# Reading an antibody interface with a Gemella peptidase M20 protein

The starting design is an antibody Fv that sits against a largely helical face of a peptidase M20 dimerisation domain-containing protein from Gemella. All structures and binding effects here are computed estimates that experiments would have to confirm.

Target: MHTYLVNIFGKGGHGAEPHEAIDTTVITGEFVRKTAKYKNIEIISVKSGAAFNVISGKAEINLKTDNLEQLKSILASLLIYYGEQTRFEIIDI

Starting design: VH: QVQLVQSGAEVKKPGASVKVSCKAFGYTSTFYLMHWVRQAPGQGLEWVGWIFIKYGYKNYAQKFQGRVTMTRDTSISTAYMELSRLRSDDTAVYYCARLPVSDPDLGIWGQGTMVTVSS VL: DIQMTQSPSSVSASVGDRVTIACRASESVGNILNWYQQRPGKAPQLLIYAASSLHSGVPSRFSGSGSGTDFTLTINSLQPEDFATYYCQQHDYIQYTFGGGTKLEIK

Backbone model:
């Protein structure tokens, strides 16, 4: 199993204007929930949020997996729901 | 108004390959999944896989792993599905489709492409 | 993979009847379940998404219900254009699975 850093980018914003933002904390929660049934994916840590009263525009997920293509497919299919202002990157660490 | 137009019917011998195309009209975004679904004569719908048009990431049904390849060319708004080592039970209508997510244009299907595999 | 079982495989009914079609998943799919109608010789069309939400333009005689593993499509007061095959479909964002279909025939 390899360890990867996954960065998820959304659109952060002020808490008073949540309809204009894409909250990476919400995306990260969905990712963790949907990957829970995959025994070959082990979430090590999750970091999302930059400050109080700020909707997160970036999340960092450390995980282990033996199937990088599966990981890419899961991330891509998840981000389709949140729209084209979202993206991800995967770094081998 | 999104429309999906597929390539014409194909007749193939066992062991050959087929490549079906699906052209999208009326939609400029590439941020969507294109699905392929087949239906053998008199049978139900069977999901083959999807390709993420923007990034080219793919996911196939286990049954088709190793025999199917999905590609796209965003410059001409066209997705492709290639199925290799054809056998008679691959005879089916092959559909491209946009299945429900959050996009208001959800539920759009191509007209289907009949692929017949016979000796 | 999640298995989807539709029942019945076929049903005969008359115009004006009420018909109920069932779909069972082998494990919970939450409310991520869609219904499609396929008329003979045509591509499928979306009827219902998210278990109970009607797709745009779908008549109100169609309704969906259920969550978890057990789902139902109900057609109240059948019309001539409703004689078709109906498919349920689930996904977990990665894999997509259709039920075996239910053929609705005129009696």
């Amino acid at each position: 199993m390899h360890t990867y850093l996954v960065n998820i980018f959304g659109k952060g914003g002020h808490g008073a204007e949540p309809h204009e933002a894409i909250d990476t904390t919400v995306i990260t929660g969905e990712f963790v929930r949907k990957t829970a049934k995959y025994k070959n994916i082990e979430i090590i840590s999750v970091k999302s949020g930059a400050a109080f009263n700020v909707i997160s525009g970036k999340a960092e997920i450390n995980l282990k997996t033996d199937n990088l293509e599966q990981l890419k497919s899961i991330l891509a299919s998840l981000l389709i729901y949140y729209g084209e202002q979202t993206r991800f990157e995967i770094i081998d660490i | 108004q999104v429309q999906l137009v597929q390539s014409g019917a194909e007749v193939k011998k066992p062991g050959a390959s087929v490549k079906v195309s699906c052209k999208a009209f009326g939609y400029t975004s590439t941020f969507y999944l294109m699905h392929w679904v087949r239906q053998a004569p008199g049978q139900g719908l069977e999901w083959v896989g999807w390709i993420f048009i923007k990034y080219g990431y793919k996911n196939y049904a286990q049954k088709f792993q190793g025999r199917v390849t999905m590609t796209r060319d965003t410059s001409i708004s066209t997705a492709y599905m290639e199925l290799s080592r054809l056998r008679s039970d691959d005879t089916a209508v092959y559909y491209c489709a946009r299945l429900p997510v959050s996009d208001p244009d959800l539920g759009i299907w191509g007209q289907g492409t009949m692929v017949t595999v016979s000796s | 993979d999640i298995q989807m079982t539709q029942s019945p495989s076929s049903v005969s009914a008359s115009v004006g009847d009420r018909v109920t079609i069932a779909c069972r998943a082998s494990e919970s799919v939450g409310n991520i379940l869609n219904w499609y109608q396929q008329r003979p010789g045509k591509a499928p069309q979306l009827l219902i998404y998210a278990a109970s939400s009607l797709h745009s333009g779908v008549p109100s005689r169609f309704s969906g219900s259920g969550s978890g593993t057990d789902f139902t499509l109900t057609i109240n007061s059948l019309q001539p254009e409703d004689f078709a095959t109906y498919y349920c479909q689930q996904h977990d964002y990665i894999q997509y699975t259709f039920g075996g279909g239910t053929k609705l025939e005129i009696k």

Numbering is sequential along each chain. Binder residues carry VH or VL, and all others belong to the target.

VH F31, VH L33 and VH F52 gather around the target's I80, while VH V101 and VH S102 rest against Y81. VL reaches toward a charged stretch, where VL D92 forms a salt bridge with K37.

## 1. VL Y93→T

VL Y93, in CDR-L3, lies against K34 and S77, with a backbone hydrogen bond to S77. Threonine is predicted to boost binding greatly, and this variant becomes the running best.

The threonine only grazes K37 and Y38, and VL I94 leaves Y38. However, VL D92 gains salt bridges with R33 and K34, and VL S28 gains a backbone hydrogen bond to K37. Removing the bulky ring probably lets neighbouring residues settle more favourably.

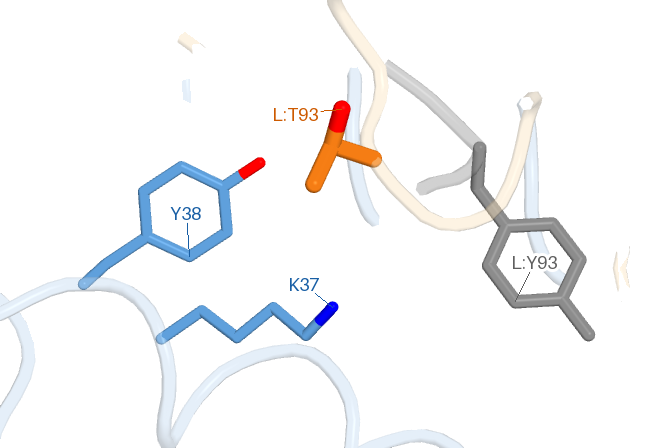
VL Y93→T near target K37 and Y38, with the old binder overlaid on the new pose, the old side chain gray, the new one orange and target residues blue. Dashes in these pictures mark polar contacts in a single prediction; the text goes by what most predictions agree on, which may be fewer bonds.

## 2. VH K58→L

VH K58, in CDR-H2, hydrogen-bonds to S73 through its backbone. Leucine leaves predicted binding about the same, so lysine stays.

The bond persists, as suits a main-chain contact, and VL I94 picks up Q70 without evident benefit.

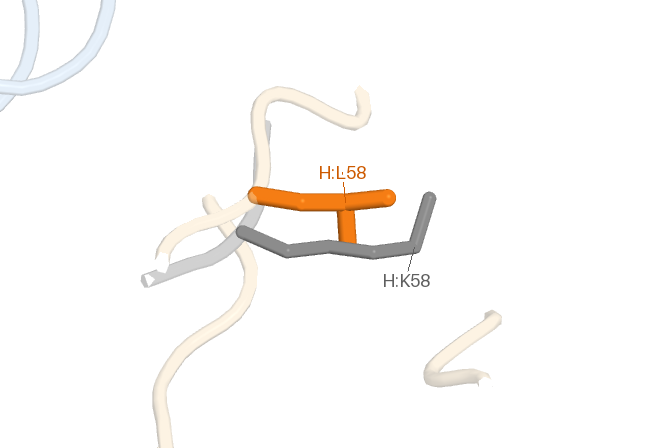
VH K58→L, with no target residue near enough to draw.

## 3. VH S102→R + VL I32→K

VH S102, in CDR-H3, contacts Y81, while VL I32, in CDR-L1, brushes R33 and Y81. Together the substitutions are predicted to strengthen binding, and both carry forward.

The arginine lies against Y81 and hydrogen-bonds to its backbone. The lysine forms a salt bridge with E30, though it also approaches the positive R33. Long side chains reaching new polar partners plausibly explain the gain, but neither substitution is tested alone.

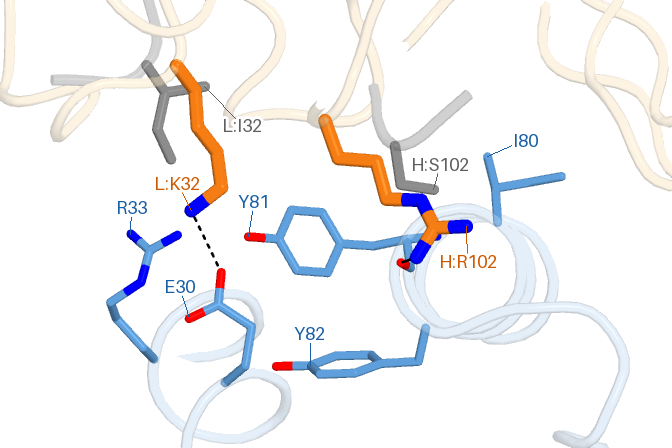
VH S102→R + VL I32→K with target E30, R33, I80, Y81 and Y82.

## 4. VH F31→R

VH F31, in CDR-H1, nestles against L79, I80, G83 and E84. Arginine is predicted to weaken binding and is not kept.

It touches E84 and hydrogen-bonds to T86 and to the backbones of L79, G83 and T86. These bonds apparently cannot replace the ring's hydrophobic packing, perhaps because polar groups must shed water to form them.

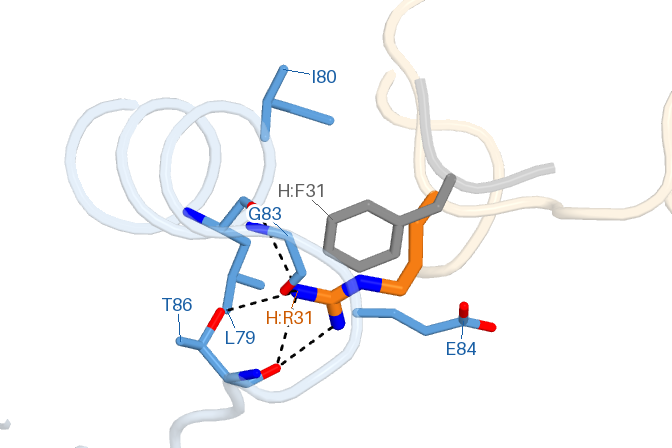
VH F31→R with target L79, I80, G83, E84 and T86.

## 5. VL K32→E + VL T93→Y

VL K32 pairs with E30 close to R33, and VL T93 skims K37 and Y38. This variant is predicted to diminish binding, so the running best stands.

The glutamate bonds with K34 and Y81 but sits near the negative E30. The restored tyrosine contacts E30, K34, S77, L78 and Y81, while VL D92 loses its bridge to R33 and VH N59 leaves S73. Repulsion, renewed bulk or both may outweigh the added contacts.

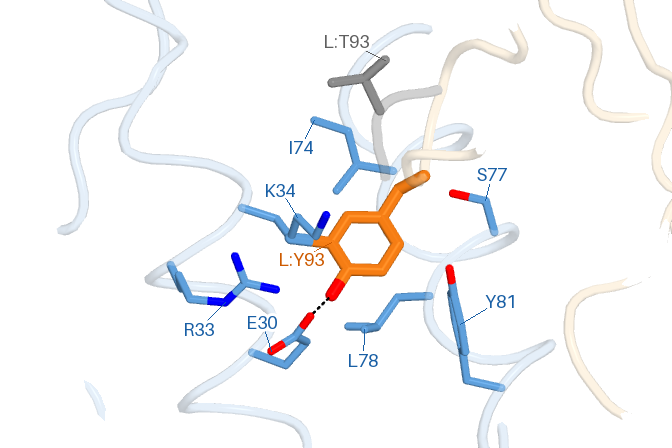
VL T93→Y with target E30, K34, S77, L78 and Y81, the old binder overlaid on the new pose.

## 6. VH L33→F + VL G30→R

VH L33, in CDR-H1, touches I80, while VL G30, in CDR-L1, has no steady partner. The pair is predicted to boost binding and joins the running best.

The phenylalanine spans A76, S77 and I80. The arginine forms a salt bridge with E30 and lies along R33, despite the positive charges of R33 and K34, and VL K32 is no longer close to R33. Broader helix coverage and the new charge pair could each contribute.

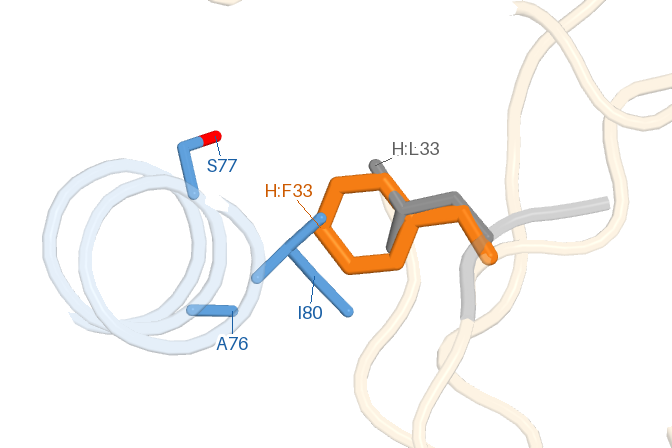
VH L33→F with target A76, S77 and I80.

## 7. VL D92→G

VL D92 now sits near E30, with a salt bridge to R33 and a backbone hydrogen bond to K34. Glycine is predicted to weaken binding sharply, and aspartate stays.

Glycine makes only glancing contact with K34. Elsewhere, VH V101 gains I80 and VH Y57 loses A76. The likely cost is the missing charge pair, possibly compounded by a more flexible loop.

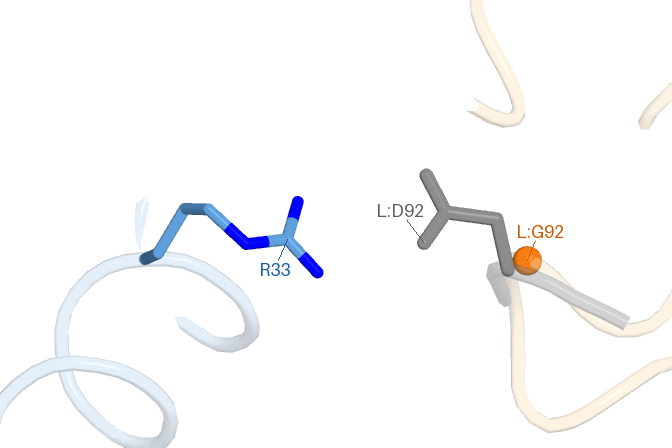
VL D92→G with target R33.

## 8. VH F31→D

VH F31 still covers L79, I80, G83 and E84. Swapping in aspartate is predicted to diminish binding severely, so the ring remains.

The aspartate cannot be placed reliably, leaving no contacts to interpret. Chemistry suggests that a short acid would cover hydrophobic residues poorly and repel E84.

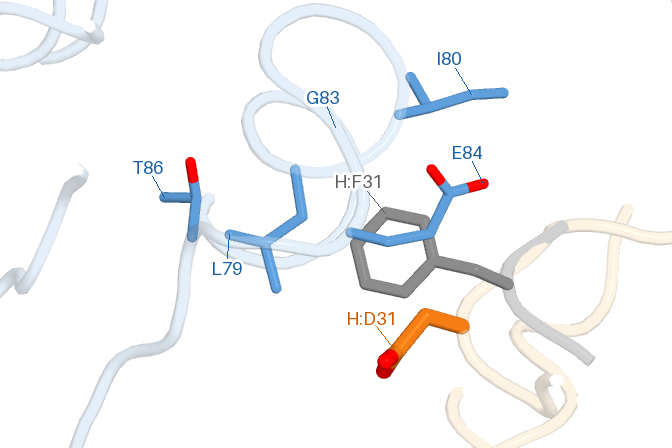
VH F31→D with target L79, I80, G83, E84 and T86.

## 9. VH S29→D + VH Y32→R

In CDR-H1, VH S29 hydrogen-bonds to E84 and VH Y32 lightly touches I80. The combination is predicted to weaken binding, and neither substitution is retained.

The aspartate trades a hydrogen bond for a like charge beside E84, while the arginine still only brushes I80. Repulsion is a plausible cause, though losing the tyrosine may matter too.

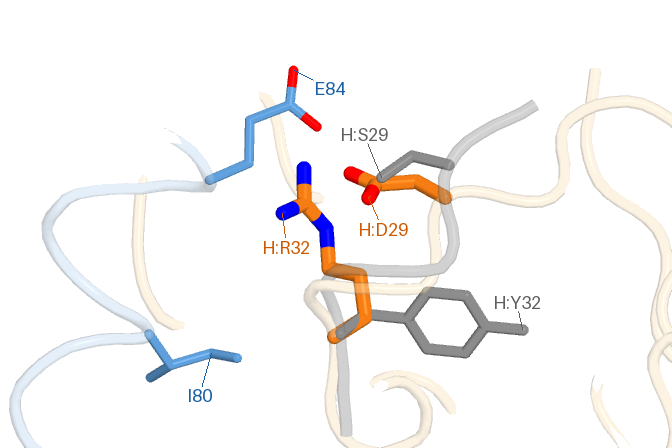
VH S29→D + VH Y32→R with target I80 and E84.

## 10. VL D92→S + VL I94→N

VL D92 engages R33 and K34, while VL I94, also in CDR-L3, rests on S73 and I74. These substitutions are predicted to diminish binding and are dropped.

The serine makes backbone hydrogen bonds to R33 and K34 but no salt bridge. The asparagine touches I74 and hydrogen-bonds to S73 and S77, while VH K58 loses its bond to S73. As with glycine, the missing negative charge may be responsible, although the asparagine's share is unknown.

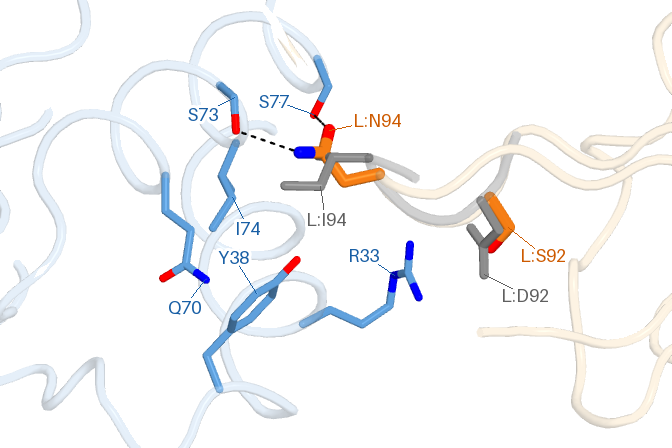
VL D92→S + VL I94→N with target R33, S73, I74 and S77.

## 11. VH F33→Y + VL I94→L

VH F33 covers A76, S77 and I80, and VL I94 meets S73 and I74. The running best holds, as this pair is predicted to weaken binding greatly.

The tyrosine keeps I80 and hydrogen-bonds to the backbones of A76 and S77, while the leucine touches only I74. VH Y55 gains L79, and VH N59 loses S73. Burying a hydroxyl against the helix may be costly, but this variant alone cannot separate the substitutions.

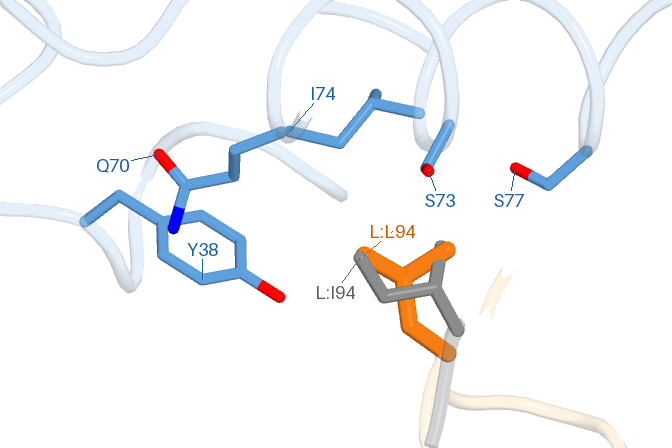
VL I94→L with target Y38, Q70, S73, I74 and S77.

## 12. VH F52→L + VH V101→L

VH F52, in CDR-H2, lies across A76, L79 and I80, while VH V101, in CDR-H3, touches Y81. The leucines are predicted to diminish binding and are left behind.

VH L52 retains only I80, and VH F33 loses A76. VH L101 reaches both I80 and Y81, VH K54 pairs with E84, and VH Y55 meets L79. These additions seemingly fail to offset thinner packing around A76.

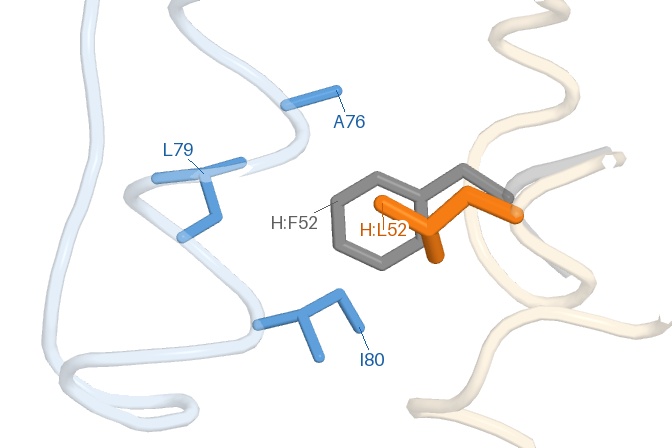
VH F52→L with target A76, L79 and I80.

## 13. VH F31→D + VL R30→H

VH F31 occupies the patch around L79 and E84, and VL R30 pairs with E30 alongside R33. Changing both is predicted to weaken binding substantially, so neither carries forward.

The aspartate sits near the negative E84, and the histidine hydrogen-bonds to R33 without bridging to E30. VL gains contacts with K37 and Q70, but VH W50 and VH Y57 leave A76, and VH K58 loses S73. Given variant 8, the aspartate could account for the decline by itself.

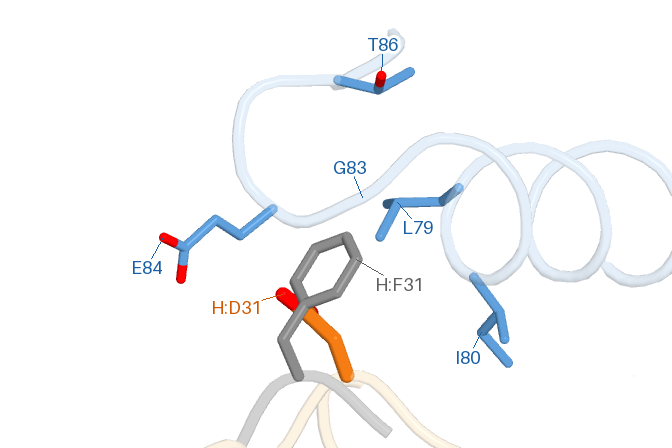
VH F31→D with target L79, I80, G83, E84 and T86.

## 14. VL I94→L

VL I94 contacts S73 and I74. With leucine alone, predicted binding is essentially unchanged, and isoleucine stays.

Leucine keeps both contacts and adds Y38. This tolerance suggests that the loss in variant 11 comes from VH F33→Y, alone or in combination.

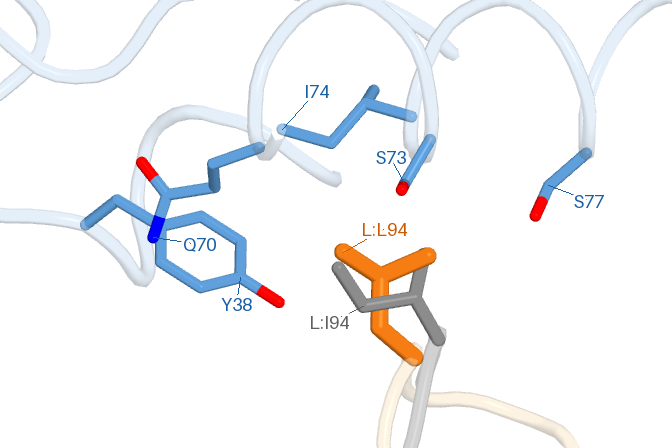
VL I94→L with target Y38, Q70, S73, I74 and S77.

## 15. VH F33→M

VH F33 presses against A76, S77 and I80. Methionine is predicted to leave binding much as it is, so the running best keeps phenylalanine.

Methionine retains A76 and I80 but not S77, suggesting that nonpolar coverage matters more here than aromaticity.

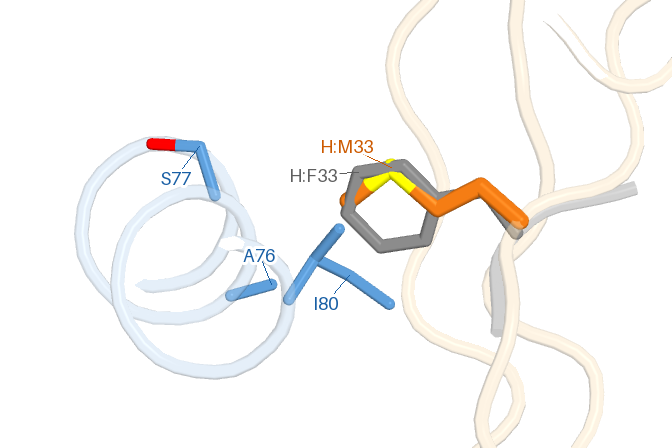
VH F33→M with target A76, S77 and I80.

## What this target wants from a binder

The overall best is variant 6, carrying VH L33→F + VH S102→R + VL G30→R + VL I32→K + VL Y93→T. Together these are predicted to strengthen binding greatly over the start, with a confidently modelled interface.

Final design: VH: QVQLVQSGAEVKKPGASVKVSCKAFGYTSTFYFMHWVRQAPGQGLEWVGWIFIKYGYKNYAQKFQGRVTMTRDTSISTAYMELSRLRSDDTAVYYCARLPVRDPDLGIWGQGTMVTVSS VL: DIQMTQSPSSVSASVGDRVTIACRASESVRNKLNWYQQRPGKAPQLLIYAASSLHSGVPSRFSGSGSGTDFTLTINSLQPEDFATYYCQQHDTIQYTFGGGTKLEIK

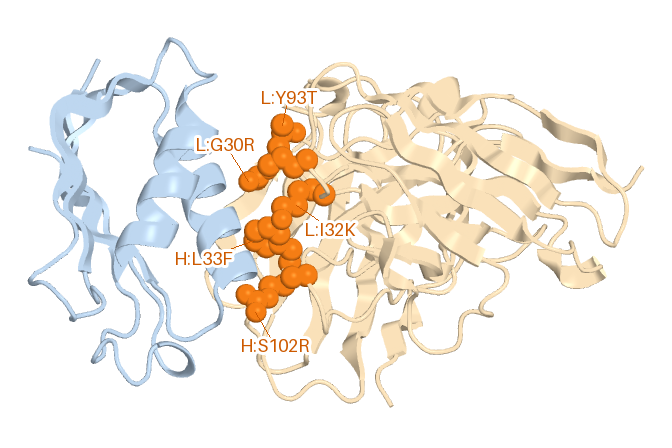
The final complex, with the target pale blue, the binder pale orange and side chains that differ from the start as orange spheres.

The predictions favour large nonpolar side chains over A76, L79 and I80: phenylalanine at VH 31, phenylalanine or methionine at VH 33, and probably phenylalanine at VH 52. Isoleucine and leucine both suit VL 94, against I74.

On the charged stretch, they favour aspartate at VL 92, facing R33, beside a compact threonine at VL 93. Paired substitutions also support positive residues at VL 30 and VL 32 near E30, and arginine at VH 102 against Y81.

They disfavour charge at VH 31, tyrosine at VL 93 and loss of the acid at VL 92. Less directly, they argue against tyrosine at VH 33 and new acids near E30 or E84. Extra hydrogen bonds appear to be a poor trade when they cost hydrophobic packing or the salt bridge to R33.